# Designing a minibinder against an N-acetyltransferase

The target is an N-acetyltransferase from the Bacteroidota/Chlorobiota group.

Target sequence: MAKSETIINTERLQLREIVDSDLENIFNGLSNEDVTKYYAVSFSSLEETKTQMEWYKNLRHEKTGIWWAICSKDHQIFYGAIGYNDLDQEHQKAEIGFWLLPQFWRQGFIKEALSPVIDYGFTILNLHRIEAFVESGNEASSRMLKSKSFNYEGTLRECELKSNHFISLDVFAKINQSTS

Starting binder sequence: MLEEFLKEKGLEFELDGEELVIRKGDKEVEARYHESPDMKTFTYYDPEENILQYFTDAKEFVEEIDELLSR

All structures and binding outcomes here come from computation, and none has been measured.

## Tyr45 to His, Ile51 to Arg, Leu52 to Tyr

Together, these swaps in the binder are predicted to diminish binding. Arg51 keeps the contact with target Ile7 and adds a salt bridge to target Glu5, but His45 no longer rests against target Ser4. Tyr52 preserves the backbone hydrogen bonds to target Glu5 and Ile7 while trading target Ile124 for Ser4. The lost packing may outweigh the new charge pair, and the starting design stays.

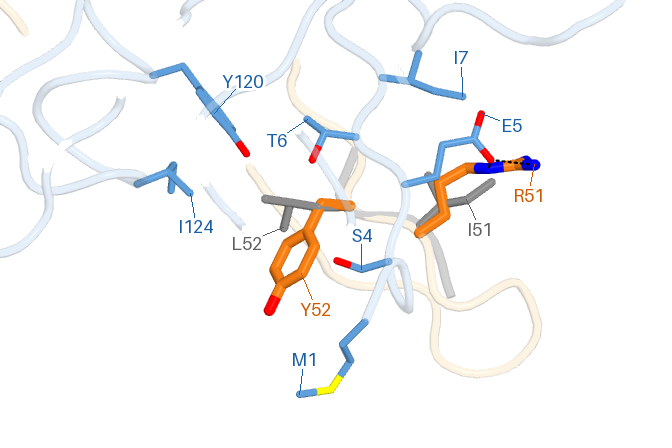
Leu52 to Tyr and Ile51 to Arg near target Ser4, Glu5, Ile7 and Ile124, with old side chains gray, new ones orange and target residues blue. These views use one predicted model apiece and draw its polar contacts as dashes; the discussion ignores those that don't recur across predictions.

## Ile51 to Val

This mutant is expected to leave affinity about the same. Valine, a carbon shorter but similarly branched and suited to a strand, still lies against target Ile7 and also meets target Glu5. The extra carbon appears dispensable, and the swap is not kept.

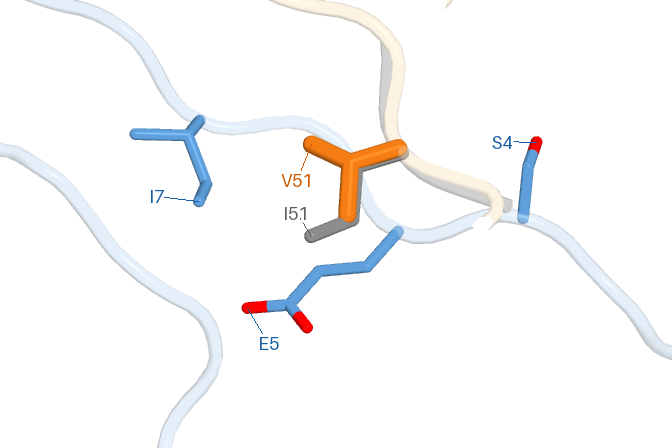
Ile51 to Val beside target Ser4, Glu5 and Ile7.

## Tyr54 to Met

Methionine here is predicted to boost binding. Like tyrosine, it pairs through its backbone with target Ile7 and Asn9 and nestles against target Ile8, Pro116 and Tyr120. Tyrosine's hydrogen bonds to target Asp119 and the Pro116 backbone disappear, as does binder Leu52's contact with target Ile124, but binder Thr41 now hydrogen-bonds to Asp119. A flexible, nonpolar side chain may fit this largely hydrophobic site more easily than a rigid ring. This mutant becomes the best design so far.

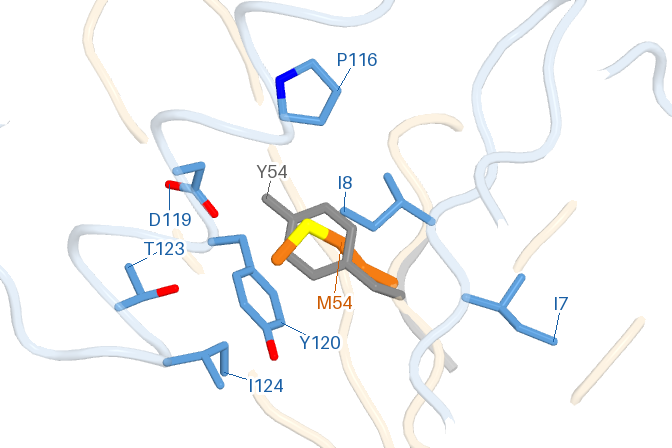
Tyr54 to Met among target Ile8, Pro116, Asp119 and Tyr120.

## Ser36 to Glu, Asn50 to Asp, Glu60 to Ser

The combination is expected to reduce affinity. Ser36 only grazes target Asp119, whereas Glu36 puts a like charge close to it. Ser60 gives up the salt bridge to target Lys73, and binder Arg32 loses its hydrogen bond to the backbone of target Thr123. Asp50 keeps asparagine's contacts with target Ser4 and Glu5. Repulsion and a broken charge pair are plausible causes, and the swaps are dropped.

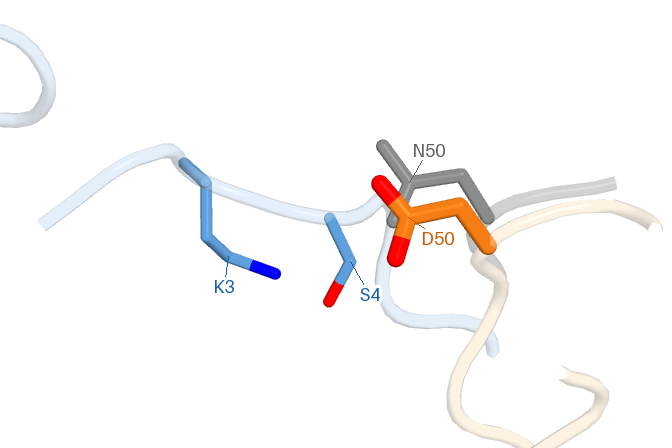
Asn50 to Asp near target Lys3 and Ser4.

## Ile51 to Val, Leu52 to Phe, Glu60 to Gln

Little change in binding is predicted. Val51 adds contact with target Glu5, and Phe52 keeps the strand pairing while leaning on target Ser4 and Thr6. Gln60 replaces the salt bridge with hydrogen bonds to target Lys73 and the Glu11 backbone, so a neutral polar group may suffice there. Binder Arg32 loses its bond to target Thr123, and binder Thr41 its packing on target Asp119. Gains and losses seem to cancel, and nothing is carried forward.

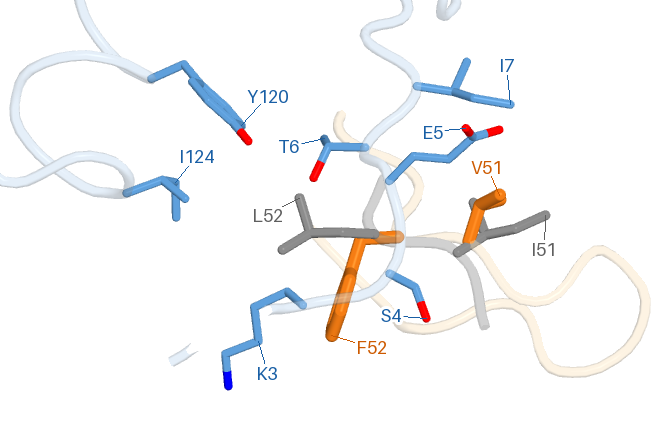
Leu52 to Phe and Ile51 to Val along target Ser4, Glu5, Thr6 and Ile7.

## Asn50 to Asp, Gln53 to Ala, Thr56 to Pro

These swaps are predicted to diminish binding severely, and the binder finds no reliable placement. Before them, Asn50 pairs with target Glu5, Gln53 hydrogen-bonds to target Asn9, and Thr56 pairs with the Asn9 backbone. Proline has no backbone amide hydrogen to donate and could disrupt that end of the pairing, although it is not tested alone. The mutant is discarded.

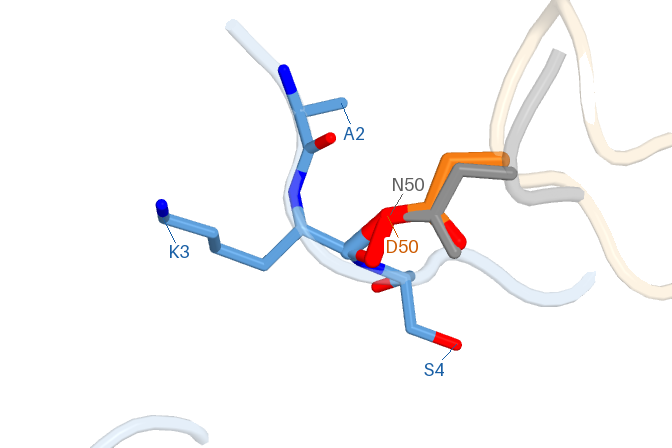
Asn50 to Asp near target Ala2, Lys3 and Ser4.

## Asp38 to Asn, Asn50 to Gln, Leu52 to Met

This set is expected to reduce affinity. Asn38 loses aspartate's faint contacts with target Ser115 and Lys148, and Gln50 keeps its backbone bond to target Glu5 but leaves Ser4. Met52 reaches target Ile124, evidently without compensating. Removing a negative charge near a lysine may contribute, but the contacts give no clear explanation. The best design so far stands.

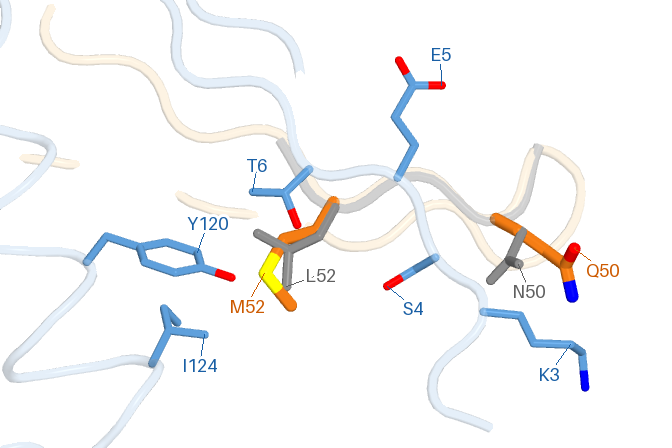
Leu52 to Met and Asn50 to Gln near target Ser4, Glu5 and Ile124.

## Met39 to Val, Gln53 to Leu, Phe55 to Tyr

Enhanced affinity is expected from this mutant. Leu53 exchanges a hydrogen bond to target Asn9 for nonpolar contact with target Ile7, and binder Leu52 now lies against target Thr6 and Ile124. Val39 keeps target Ser115 and Asp119 but no longer reaches Pro116, while Tyr55 covers target Asn9 as phenylalanine does. Binder Met54 loses a hydrogen bond to Asn9 but remains paired with it. Better hydrophobic packing along the strand may explain the gain, though no single swap can be credited. All three enter the best design so far.

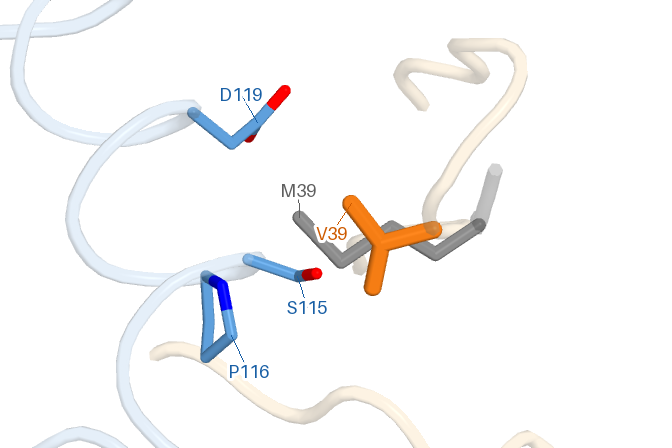
Met39 to Val facing target Ser115, Pro116 and Asp119.

## Lys7 to Arg

The swap is predicted to leave binding essentially unchanged. It preserves a positive charge in the binder's first helix, where neither side chain makes lasting contact with the target. Lys7 stays.

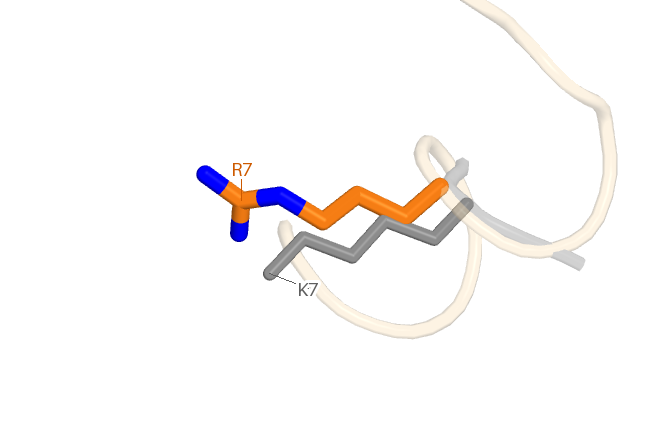
Lys7 to Arg, with no target residue close enough to draw.

## Asp38 to Arg, Ile51 to Phe, Leu53 to Lys, Met54 to Gln

A steep reduction in affinity is expected, and no dependable complex emerges. In the best design so far, Asp38 forms a salt bridge with target Lys174, which arginine would tend to repel. Ile51 and Leu53 lie against target Ile7, and Met54 against target Ile8, Pro116 and Tyr120. Lysine and glutamine probably suit these nonpolar surfaces poorly, and Phe51 adds bulk. The effects cannot be separated, and none of the swaps is kept.

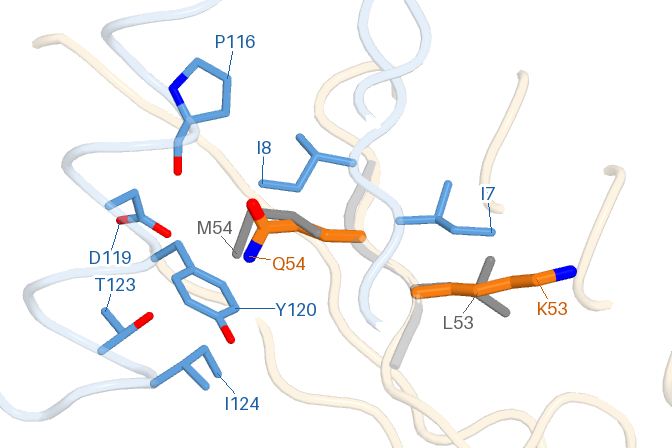
Met54 to Gln and Leu53 to Lys, laid onto the earlier design's pose, near target Ile7, Ile8, Pro116 and Tyr120.

## Leu53 to Arg, Met54 to Glu, Tyr55 to Ile, Glu60 to Lys

This mutant is predicted to diminish binding sharply, and it sits differently on the target. Arg53 leaves target Ile7 and only brushes Asn9. Glu54 retains target Asn9 and Pro116 but loses the pairing with Ile7 and the packing on Ile8 and Tyr120. Ile55 comes away from target Asn9, and Lys60 from target Lys73. Burying a charge is costly, which may help drive the shift. The mutant is set aside.

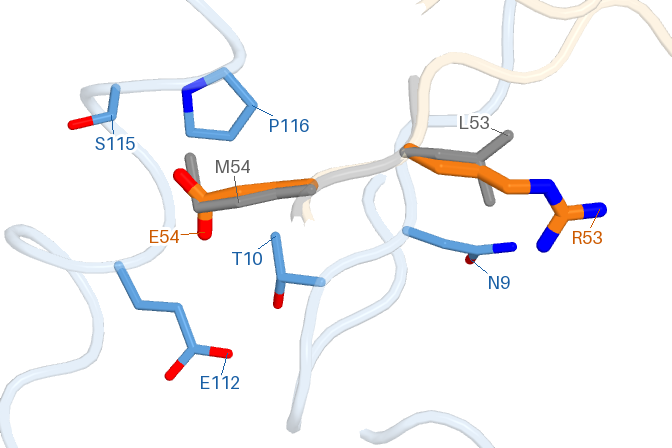
Met54 to Glu and Leu53 to Arg, with the old binder laid onto the new pose, near target Asn9, Thr10 and Pro116.

## Arg32 to Tyr, Asp38 to His, Val39 to Thr, Tyr45 to Asn

Affinity is expected to be greatly reduced. Tyr32 loses arginine's hydrogen bond and packing with target Thr123. His38 gives up the salt bridge to target Lys174, instead touching target Lys148 and hydrogen-bonding to Ser149. Thr39 keeps target Ser115 but not Asp119, Asn45 loses a faint contact with target Ser4, and binder Leu52 leaves target Thr6. These accumulated losses suggest that contacts beyond the paired strand matter too. The swaps are not retained.

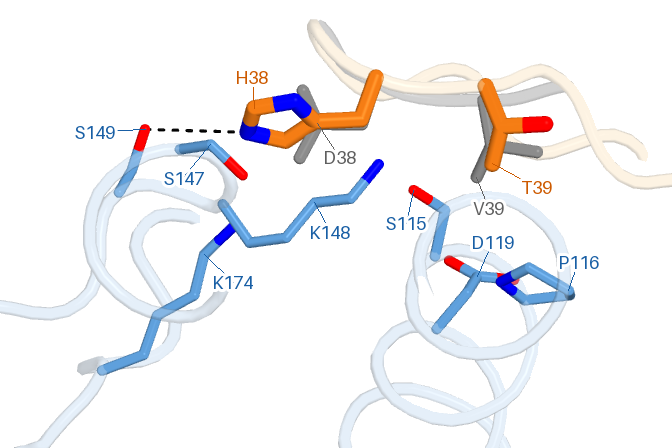
Asp38 to His and Val39 to Thr near target Ser115, Asp119, Lys148, Ser149 and Lys174.

## Met54 to Ile

Predicted binding holds roughly steady. Isoleucine preserves the backbone pairing and the packing on target Ile8 and Tyr120, though it falls short of target Pro116. The site seems to accept aliphatic side chains of different shapes. Met54 remains.

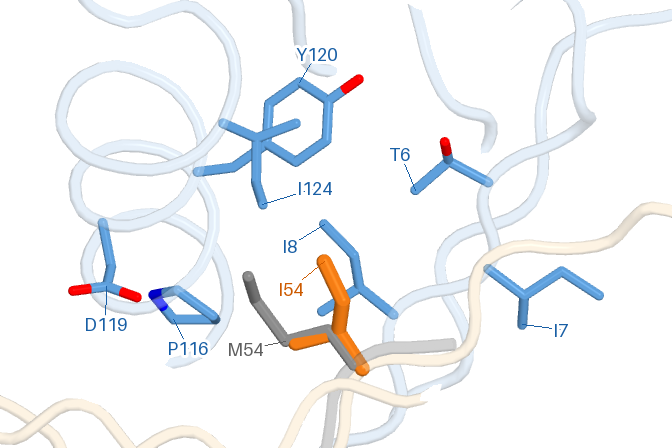
Met54 to Ile among target Ile8, Pro116 and Tyr120.

## Leu53 to Val, Met54 to Ile, Thr56 to Ala

Taken together, the swaps are predicted to diminish binding. The shorter Val53 only skims target Ile7 and Asn9, and Ile54 trades target Pro116 for Thr6. Ala56 keeps threonine's contacts and adds target Thr10, while binder Arg32 comes away from target Thr123. Since Ile54 alone makes little difference, the cost probably lies with the smaller side chains at 53 and 56 or with the combination. The mutant is dropped.

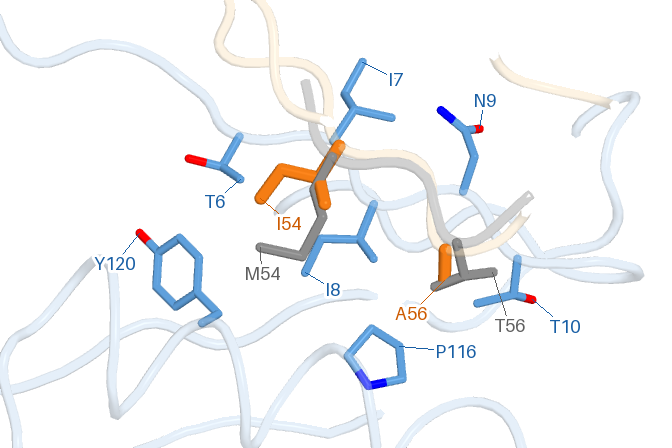
Met54 to Ile and Thr56 to Ala near target Ile8, Asn9, Thr10, Pro116 and Tyr120.

## Arg32 to Leu, Val39 to Phe, Glu60 to Lys

These swaps are expected to reduce affinity drastically. Leu32 has no side-chain donor for the backbone of target Thr123 and makes only glancing contact with it and Ile124. Lys60 loses the salt bridge to target Lys73, a residue it would tend to repel. Phe39 touches target Ser115 and Asp119 as valine does, so the lost polar contacts are the more visible explanation. The best design so far is unchanged.

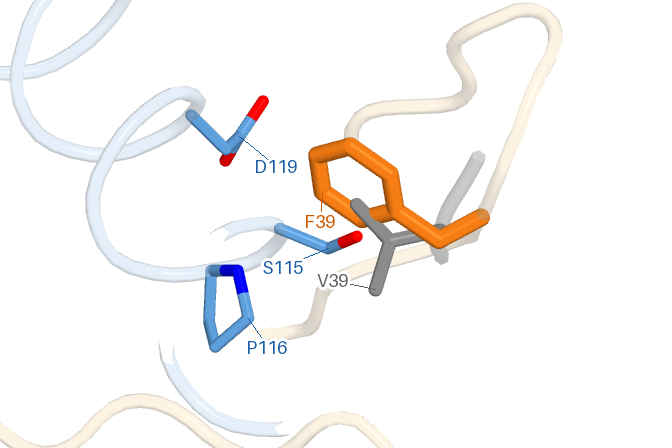
Val39 to Phe facing target Ser115, Pro116 and Asp119.

## Asp57 to Ser

No appreciable change in affinity is expected. Neither residue engages the target steadily from this binder loop, so the charge seems to matter little. Asp57 stays.

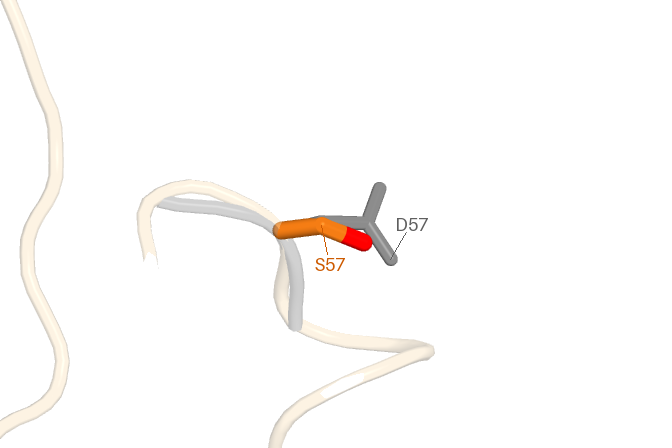
Asp57 to Ser, with no target residue near enough to show.

## Asp16 to Glu, Asn50 to Lys, Ile51 to Val, Glu64 to Ser

This mutant is predicted to boost binding. Val51 adds target Thr6 to its contacts with Glu5 and Ile7, and binder Thr56 gains target Thr10. However, Lys50 loses the packing on target Ser4 and the backbone bond to Glu5, which it now only grazes, and binder Val39 leaves target Asp119. Positions 16 and 64 stay clear of the target. A less negative binder might suit the acidic residues nearby, but the contacts do not clearly account for the gain, and Val51 alone is neutral in the starting design. All four swaps are kept.

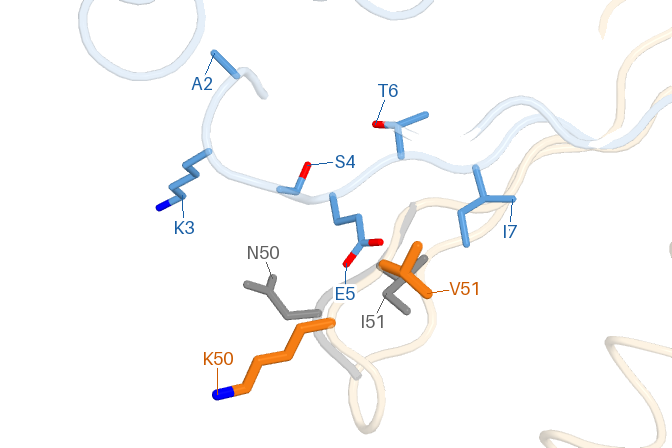
Ile51 to Val and Asn50 to Lys along target Ser4, Glu5, Thr6 and Ile7.

## What the predictions favor

The last mutant is the best overall, with a confidently modelled interface and far stronger predicted binding than the starting design. It carries Asp16 to Glu, Met39 to Val, Asn50 to Lys, Ile51 to Val, Gln53 to Leu, Tyr54 to Met, Phe55 to Tyr and Glu64 to Ser.

Final binder sequence: MLEEFLKEKGLEFELEGEELVIRKGDKEVEARYHESPDVKTFTYYDPEEKVLLMYTDAKEFVESIDELLSR

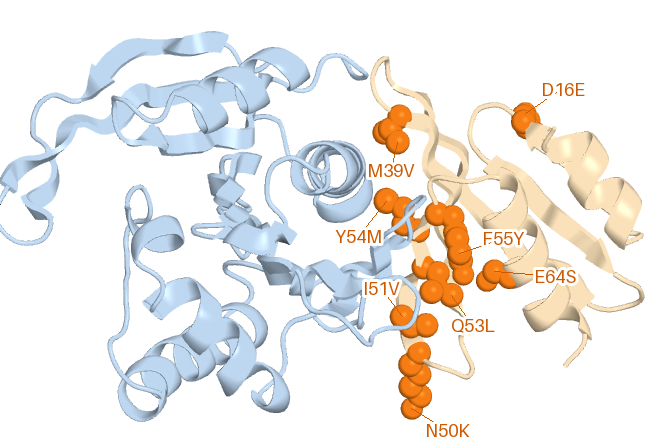
The whole final complex, with the target pale blue, the binder pale orange and side chains that differ from the start as orange spheres.

The predictions favor a binder that extends the target's sheet, with the backbone of positions 52, 54 and 56 pairing with target Glu5, Ile7 and Asn9. Position 54 has the clearest preference, methionine or isoleucine against target Ile8 and Tyr120. The other preferences rest largely on combined swaps: valine or isoleucine at 51 and leucine at 53 over target Ile7, leucine at 52 toward target Ile124, and an aromatic ring at 55 over target Asn9.

Around this strand, the favored design pairs Asp38 with target Lys174 and Glu60 with target Lys73, although glutamine appears tolerable at 60. Binder Arg32 hydrogen-bonds to the backbone of target Thr123, binder His34 and Thr41 do so to target Asp119, and a compact Val39 rests on target Ser115.

The swaps to avoid, each seen only in combination, are proline at 56, a polar or charged side chain at 54, a charged or small one at 53, an acid at 36 beside target Asp119, a positive charge at 38 or 60, and replacement of Arg32.